Fitting a helical minibinder to an HNH nuclease

How can a small protein cover a greasy surface while also accommodating the charges around it? That was the problem posed by this site on an HNH nuclease, where aliphatic and aromatic side chains lay beside arginines and glutamates. Burying hydrocarbon generally pays, but a polar group stripped of its water needs a new partner.

The target sequence was: MRLLLRPEIARQMGIVLLKPGNDLMGVFAQGRVLVEEAPANMAHLPSGRIPDARQPLAEDHLLRPFFTDERVIRAAGGLAALEHWLLLRTDICQYPHASYHHHELVTMRHPPGALAVCWHCDNELRQQTTEQLAELARENVIAWVIDTVLASLGYNRERELSVAELCWWAVSAGIAGAITEEMAQRALRLPSEPEPTVYRESDIVPALPATSILENRLDGYSAEPDWQEQPLGQPLVDVAVEPEAPATFFARPKRIRWTNPAFIKWVKIQPCVCCGKPSDDPHHLIGWGQGGTATKAHDIFTLPLCRRHHDQLHHDRIKFEQEFGLQPVLIIQLLDRAFALGVLA

The starting minibinder, 89 residues long, was: MSKIEKLLKEIYEETMKVVKKGGYTPEQLKDFVLSIMVKYALKYGMNQETLDLLFELFDEMAEEAKSKGYPGAEEFEEALEMLKRIFYD

This is the structural model for those sequences.
């Protein structure tokens, strides 16, 4: 959820005031928020929630087999990622049961996906296999995949996802085999538009043929594609993500360090992100609050660095980040590649 | 003709037909170009070198369209900035 708010600065107190209103105050009670500068084209919009775009792809029956394809679910992060996503986004029990709903939500897996339900409904429904539960689970998978694809393309939920963008995400994720020919052909359709009423003199001149451009550009070309569909059978690394403890306390519990030796082994064989030479021991994120002197960050927050650059980062983090980029940015790039290759599920 | 040469020629021809016609928004052109790229990546494959060559071709096509005053030239240039954000950002 994104809010557009106008800050009021109390500079002498070092405080920024935001006025979301009663209906949106709960957003700031759930935990930390990311604050970013509003784009210039939003500067005159009213304060409040930015509405989500409609997603016609979610209602398209042609795409249902694609969204529920195991390859697509795995590429989006797997059912564990879906369950985490559901708990972050769902405020009330998804089952339309009127008699009693417990206030605490849990996830319940039901083919093809999962639901966010209250504790009571989980107890009543977890052994049932019904079309009603399957449809709810399917709707959640579809919404989750669309949100995941939008995020991977650098968009948010206020932008409509196109079938072309969905198809390209599948190609980029190495799951092109999930794309049907009918989906690809549908993506090529353009709406009819009015013809121009005035021809320009240049409209009658033939375009430069691609052949002459290609003759100048093909020197040194490699013919092997990097983006062929990769087998997505067993992921190289299984990822287990535990839900965070409920926010029933005023202070958050201390996080358990997530470890994954298989992922660390994969990171260890990657080239140094700074120079491309063989990496040394994987570097855990430092200086961003995820780890300290006695405690390493989660294993998911690691970088392959050669000994020289590893030592350079530990010597002067600020200078390293000025020269090679911020550690979180480099980690996101590594994780993006790890997911694309199926190293993480 | 090599696979890369066929790929670039076909993308050029199909894309430039639409740019010459005009009347499409930058978003529509972006989606059309992405769809053509999907079609030909499925047919011939695509790697990072081919992708880089393709975006060099797109830059030259945008200059050609602008220089010849094609109706879709401005919208195509904007569509290319959207695509570059997807691929190089």
């Amino acid at each position: 959820m994104r809010l557009l708010l106008r800050p009021e600065i109390a500079r002498q107190m070092g405080i920024v005031l935001l006025k979301p209103g009663n209906d949106l105050m709960g957003v700031f009670a759930q935990g930390r928020v990311l604050v970013e500068e509003a784009p210039a084209n939003m500067a005159h919009l009213p304060s409040g929630r930015i509405p989500d775009a409609r997603q016609p792809l979610a209602e398209d029956h042609l795409l249902r087999p694609f969204f529920t394809d195991e390859r697509v679910i795995r590429a989006a992060g797997g059912l564990a990622a879906l369950e985490h996503w559901l708990l972050l986004r769902t405020d009330i029990c998804q089952y339309p049961h009127a008699s009693y709903h417990h206030h605490e939500l849990v996830t319940m897996r039901h083919p093809p996906g999962a639901l966010a339900v209250c504790w009571h409904c989980d107890n009543e429904l977890r052994q049932q296999t019904t079309e009603q539960l399957a449809e709810l689970a399917r709707e959640n998978v579809i919404a989750w995949v669309i949100d995941t694809v939008l995020a991977s393309l650098g968009y948010n939920r206020e932008r409509e996802l196109s079938v072309a963008e969905l198809c390209w995400w599948a190609v980029s994720a190495g799951i092109a085999g999930a794309i049907t020919e009918e989906m690809a052909q549908r993506a090529l359709r353009l709406p009819s538009e009015p013809e121009p009423t005035v021809y320009r003199e240049s409209d009658i001149v033939p375009a430069l043929p691609a052949t002459s451009i290609l003759e100048n550009r093909l020197d040194g070309y490699s013919a092997e594609p990097d983006w062929q569909e990769q087998p997505l059978g067993q992921p190289l690394v299984d990822v287990a993500v535990e839900p965070e403890a409920p926010a029933t306390f005023f202070a958050r519990p201390k996080r358990i360090r997530w470890t994954n030796p298989a992922f660390i082994k994969w990171v260890k064989i990657q080239p140094c992100v700074c120079c491309g030479k063989p990496s040394d021991d994987p570097h855990h994120l430092i200086g961003w609050g995820q780890g300290g002197t006695a405690t390493k960050a989660h294993d998911i927050f690691t970088l392959p660095l050669c000994r020289r650059h590893h030592d350079q980062l530990h010597h002067d983090r600020i200078k390293f980040e000025q020269e090679f980029g911020l550690q979180p940015v480099l980690i996101i790039q590594l994780l993006d590649r790890a997911f694309a290759l199926g190293v993480l599920a | 003709m090599s696979k890369i040469e066929k790929l670039l020629k076909e993308i050029y021809e199909e894309t430039m037909k639409v740019v010459k016609k005009g009347g499409y928004t930058p978003e529509q052109l972006k989606d059309f170009v992405l769809s053509i790229m999907v079609k030909y990546a499925l047919k011939y494959g695509m790697n990072q070198e081919t992708l880089d060559l393709l975006f060099e071709l797109f830059d030259e096509m945008a200059e050609e369209a602008k220089s010849k005053g094609y109706p879709g030239a401005e919208e195509f240039e904007e569509a290319l900035e959207m695509l570059k954000r997807i691929f190089y950002d």

Every structure and every effect on binding described here was computed rather than measured. Each step made one or more swaps in the template, meaning the best binder so far, and was judged against it.

Step 1. Leu7Met/Thr50Glu/Leu54Val gave a predicted loss, and the template stayed. Binder Leu7 and Leu54 had made no lasting contact, while Thr50 had only grazed the target's Tyr221. The variant could not be placed reliably, and such sparse contacts did not explain the result.

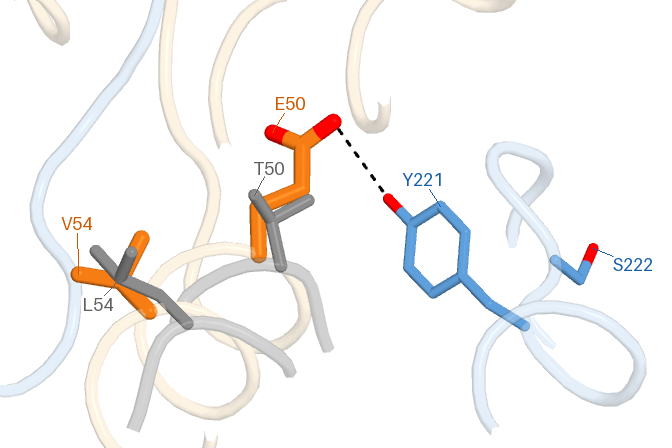
Thr50Glu and Leu54Val are shown with target Tyr221 and Ser222, with old side chains gray, new ones orange and target residues blue, as in all close-ups. These views use one predicted model apiece and draw its polar contacts as dashes; a bond that most other predictions lack is treated as absent in the text.

Step 2. Ile36Leu/Thr50Glu was strongly disfavored by the calculation and was dropped. Binder Ile36, in helix 2, had brushed the target's Leu188, and no dependable complex emerged after the swaps. Glutamate at position 50 had now appeared in two losses, which made it a suspect, although it was never tested alone.

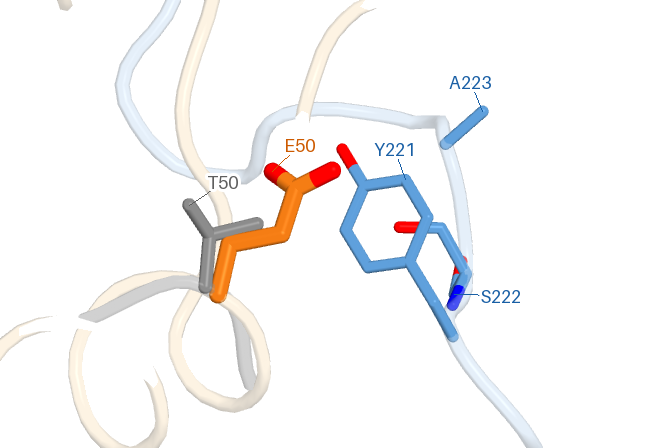
Thr50Glu is laid onto the earlier pose beside target Tyr221, Ser222 and Ala223.

Step 3. Asp31Pro was predicted to be highly deleterious. In helix 2, binder Asp31 had hydrogen-bonded to the target's Ser162 and rested against Ala164. Proline cannot offer that side-chain bond and tends to distort helices, so either effect might explain why the model no longer settled on a pose. Aspartate stayed.

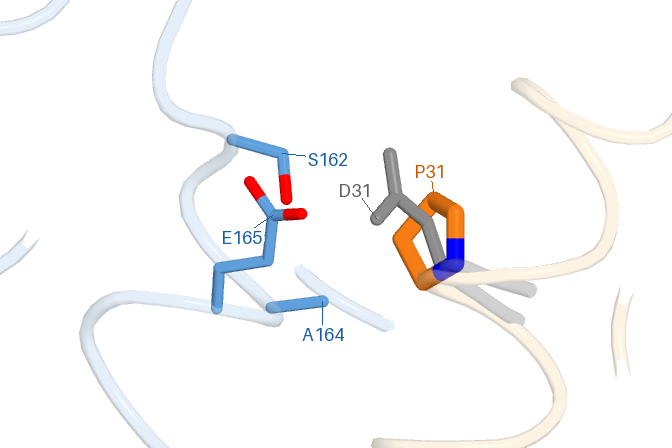
Asp31Pro is overlaid on the earlier pose with target Ser162, Ala164 and Glu165.

Step 4. Asp31His/Thr50Tyr/Arg85Ile made the design far less likely to bind, by the model, and was discarded. Histidine removed a negative charge near the target's Glu165, which might have seemed helpful, but it also replaced the partner of target Ser162. Binder Arg85 had had no stable contact. With three swaps and an uncertain placement, the blame could not be assigned.

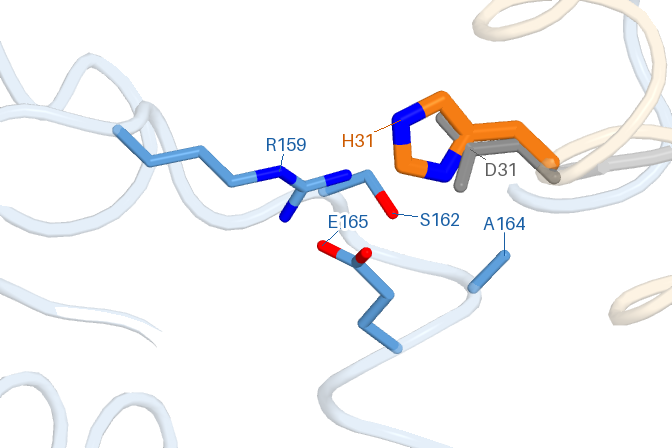
Asp31His appears on the earlier pose among target Arg159, Ser162, Ala164 and Glu165.

Step 5. Met37Val produced a large predicted loss, so methionine was kept. From helix 2, binder Met37 had leaned on the target's Trp168, whereas the variant found no clear seat. Valine is shorter and branches next to the backbone, so it plausibly reached the ring less well and suited the helix less.

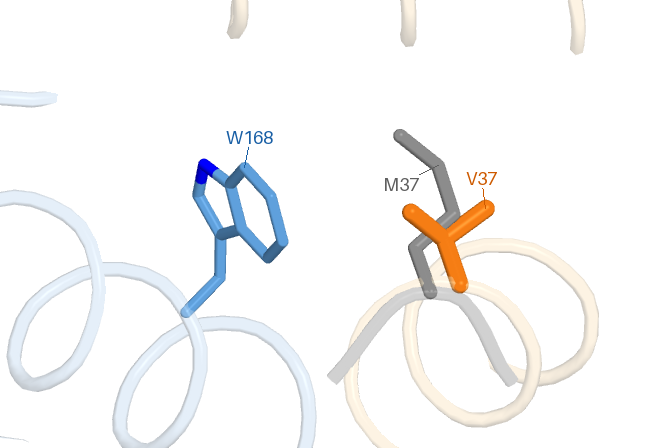
Met37Val is superimposed on the earlier pose next to target Trp168.

Step 6. With Asp31Asn/Leu42Tyr/Leu53Phe, the design was heavily disfavored by the calculation, and the template stood. Binder Leu42 had lain against the target's Val171, and Leu53 had skimmed target Arg217 and Tyr221. Asparagine preserves aspartate's shape without its charge, but it arrived with two new aromatic rings, and the modelled complex was too uncertain to separate their effects.

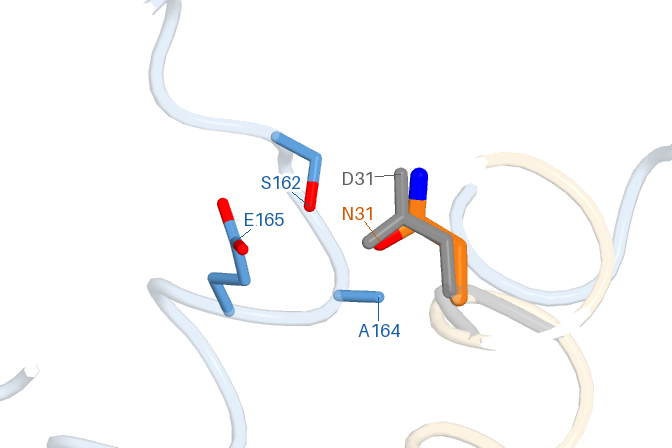
Asp31Asn is drawn on the earlier pose with target Ser162, Ala164 and Glu165.

Step 7. Lys39Leu/Leu42Lys/Glu49Lys brought a predicted gain and became the template. Where binder Lys39 had hardly reached the target's Leu188, leucine nestled against it and Thr211. Position 42 exchanged target Val171 for Ala176 and Ile179, while position 49 lost its faint touch on target Tyr221. The binder shifted, making new contacts through helix 1 and giving up the salt bridges from its Glu56 and Glu60 to target Arg217. Better hydrophobic packing at position 39 was a reasonable explanation, though no swap was isolated.

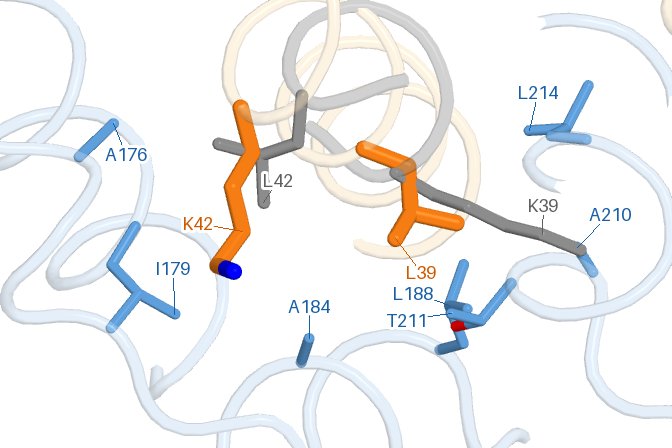
Lys39Leu and Leu42Lys are shown with target Ala176, Ile179, Leu188 and Thr211, the old binder laid onto the new pose.

Step 8. Lys42His was predicted to be severely deleterious, and lysine remained. Binder Lys42 had stretched to the target's Ala176 and Ile179, but histidine yielded no trustworthy pose. A short side chain ending in a rigid ring probably could not reproduce lysine's flexible reach.

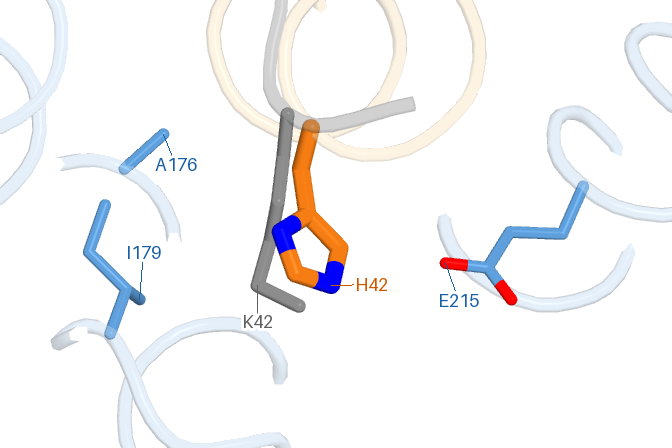
Lys42His is placed on the earlier pose near target Ala176, Ile179 and Glu215.

Step 9. Glu14Asp/Asp31Phe/Met37Ile led to a steep predicted loss and was set aside. It shortened a helix 1 residue that had touched the target's Ile213, removed the hydrogen-bonding partner of target Ser162, and put a branched residue beside target Trp168. Any of these could have mattered, and the new arrangement was unresolved.

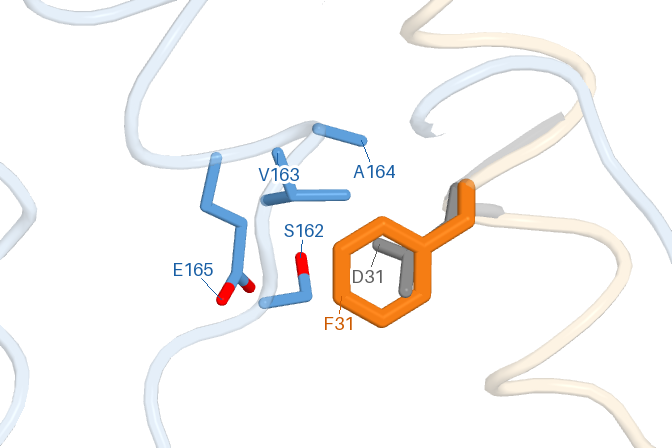
Asp31Phe is overlaid on the earlier pose alongside target Ser162, Val163, Ala164 and Glu165.

Step 10. Glu27Ile left the design less likely to bind, by the model, so glutamate stayed. Early in helix 2, binder Glu27 had formed a salt bridge with the target's Arg159. Isoleucine held no steady contact, and the pose moved. The bridge apparently outweighed any repulsion from nearby target Glu165.

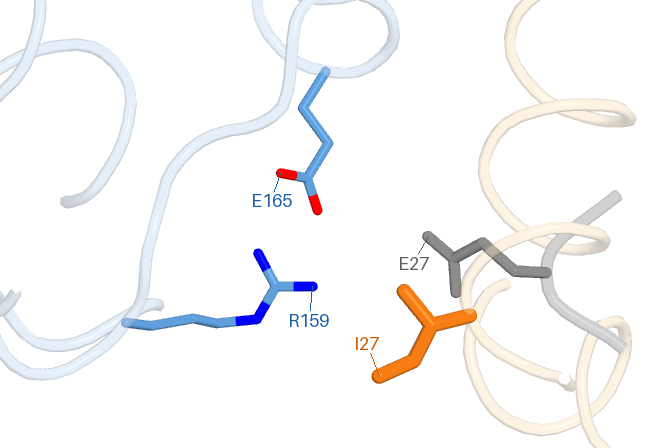
Glu27Ile is shown with target Arg159 and Glu165.

Step 11. Ser35Gly/Ile36Leu was strongly favored by the calculation and became the template. Binder Ser35 had hydrogen-bonded to the backbone of target Ala187 and pressed against that residue and Leu188. Glycine only grazed these and Ala164. Position 36 moved from target Leu214 to Leu188 as the binder shifted and shed several helix 1 contacts. Removing a side chain may have let helix 2 sit more comfortably, even at the price of a hydrogen bond, but the credit belonged to the pair. Ile36Leu had also been part of the loss in step 2, in different company.

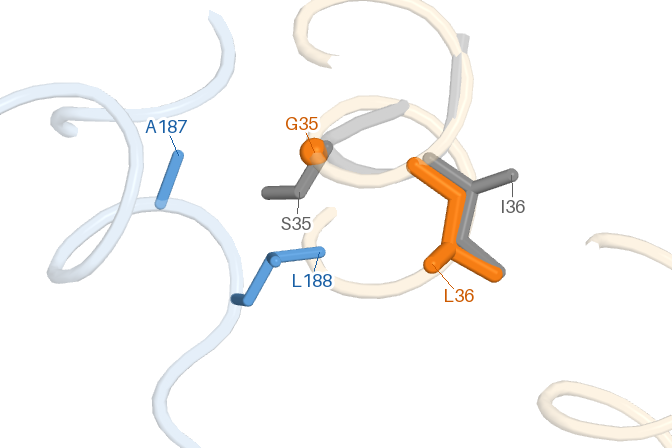
Ser35Gly and Ile36Leu appear with target Ala187 and Leu188, the old binder laid onto the new pose.

Step 12. For Glu27Pro/Gly35Leu/Pro71Gly, the result was a large predicted loss, and nothing was carried forward. The swaps removed the salt bridge to target Arg159, added bulk facing target Ala187 and Leu188, and altered a binder loop residue with no regular contact. No convincing pose remained, perhaps through both crowding and lost charge pairing.

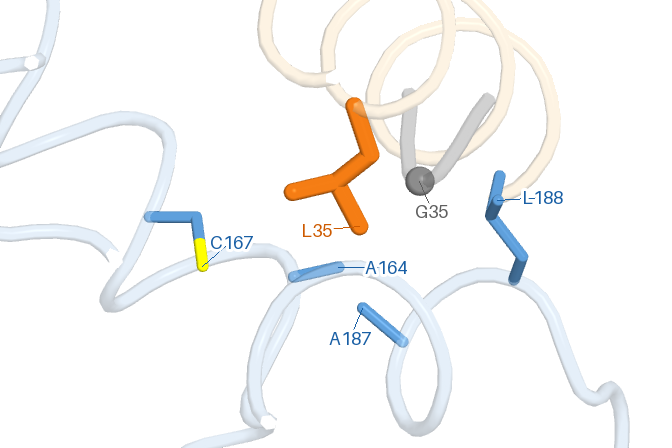
Gly35Leu is shown among target Ala164, Cys167, Ala187 and Leu188.

Step 13. Leu8His/Lys42His made binding much less likely, by the model, and the template was retained. Binder Lys42 had by now been hydrogen-bonding to the backbone of target Ala176 and Ile179. In the shifted complex, His42 had no stable partner, and position 8 had none before or after. This agreed with step 8, although histidine at position 8 might also have disturbed the binder's fold.

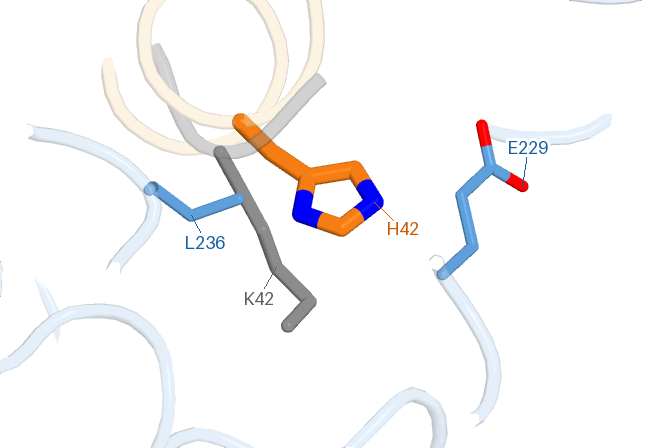
Lys42His is drawn with target Glu229 and Leu236, the old binder superimposed on the new pose.

Step 14. Glu27Tyr was predicted to be deleterious and was not kept. Tyrosine merely brushed the target's Arg159, where glutamate had paired with it. The pose shifted and binder Tyr24 gained a hydrogen bond to the backbone of target Pro191, seemingly too little compensation. As in step 10, the negative charge appeared to matter.

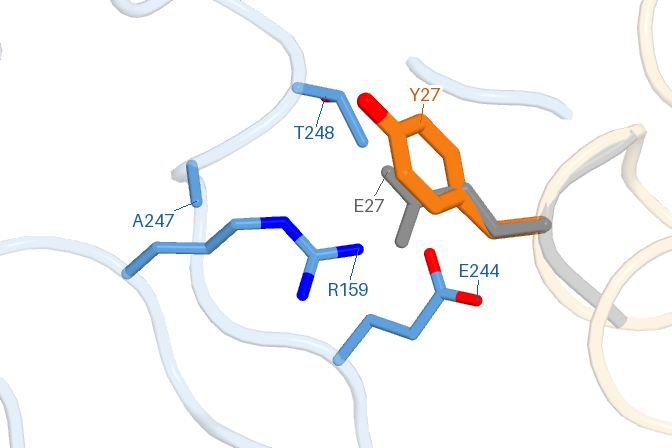
Glu27Tyr appears with target Arg159, Glu244, Ala247 and Thr248, the old binder overlaid on the new pose.

Step 15. Ile4Glu was predicted to be beneficial and entered the template. Neither side chain at this helix 1 position held a contact with the target, so direct interactions did not explain the gain. The pose shifted, bringing binder Met46 against target Trp168 and Val171, and binder Leu51 against the same tryptophan. The benefit was presumably indirect.

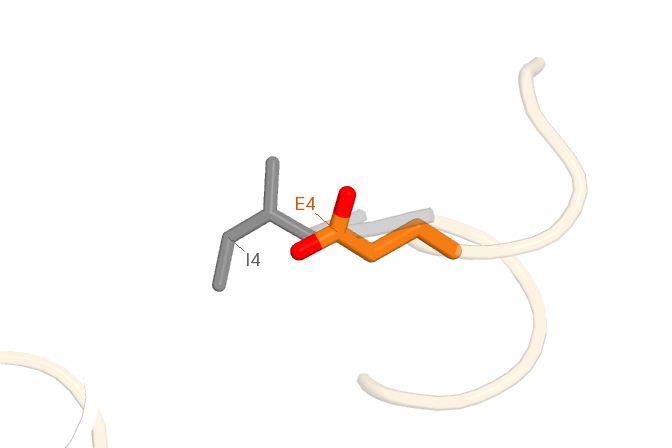
Ile4Glu is shown with the old binder laid onto the new pose and no target residue near enough to draw.

Step 16. The calculation sharply disfavored Phe32Asp/Gly35Ile, leaving the template unchanged. Binder Phe32 had covered the target's Leu188 and Leu190, a greasy patch ill suited to a carboxylate, while isoleucine added bulk at position 35. Either could explain why the variant lacked a well-defined placement.

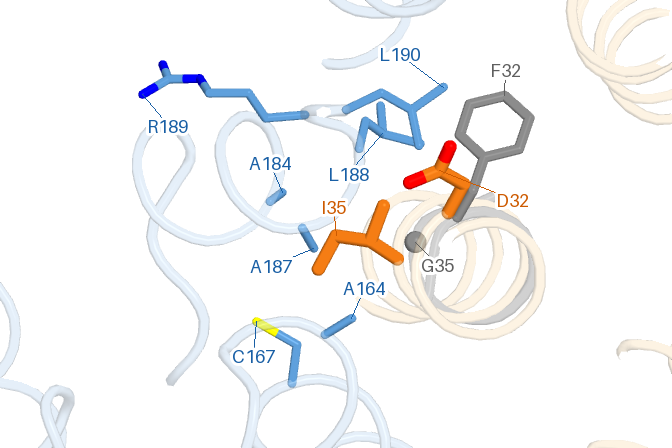
Phe32Asp and Gly35Ile are laid onto the earlier pose near target Ala164, Ala187, Leu188 and Leu190.

Step 17. Gly35Trp caused a large predicted loss, so glycine stayed. Even without a side chain, binder Gly35 had been within touching distance of the target's Ala164, Ala187 and Leu188, and tryptophan gave no credible pose. This lone swap supported what steps 12 and 16 had suggested: there was probably very little room here.

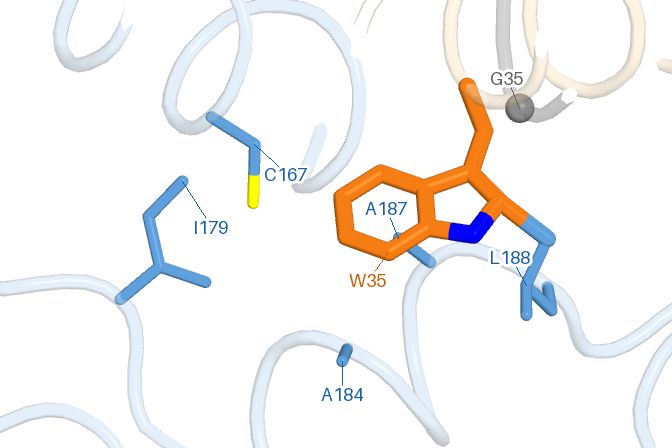
Gly35Trp is shown among target Cys167, Ile179, Ala184, Ala187 and Leu188.

The best design overall was the template from step 15, carrying Ile4Glu/Ser35Gly/Ile36Leu/Lys39Leu/Leu42Lys/Glu49Lys. It was far more likely to bind than the starting design, by the model, and its interface was predicted with confidence.

Its sequence was: MSKEEKLLKEIYEETMKVVKKGGYTPEQLKDFVLGLMVLYAKKYGMNQKTLDLLFELFDEMAEEAKSKGYPGAEEFEEALEMLKRIFYD

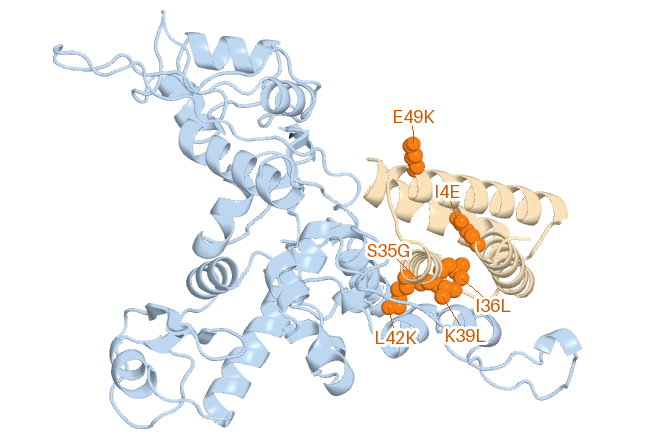
The whole final complex is shown with the target pale blue, the binder pale orange and the side chains that differ from the start as orange spheres.

What, then, did this target want? The predictions favored a hydrophobic face centered on binder helix 2. On one side, binder Phe32, Leu36 and Leu39 gathered around target Leu188, with Phe32 also reaching Leu190 and Leu39 reaching Leu214 and Leu218 of the target. On the other, binder Leu34, Met37 and Val38 met target Trp168, joined by the binder's Met46, Leu51 and Phe87. Between them, glycine was favored at position 35, in partnership with Leu36.

Around that face, the predictions favored specific polar partners: binder Glu27 for target Arg159, binder Asp31 for target Ser162, and a long, flexible Lys42 for the backbone of target Ile179. Binder Glu10 and Lys30 formed modelled salt bridges with target Arg217 and Glu165, respectively, but were never varied. Away from the interface, glutamate was preferred to isoleucine at position 4.

The clearest things to avoid, by the model, were bulk at position 35, valine at 37, histidine at 42 and an uncharged residue at 27. Every design that replaced Asp31 was also strongly disfavored, although only proline was tested alone.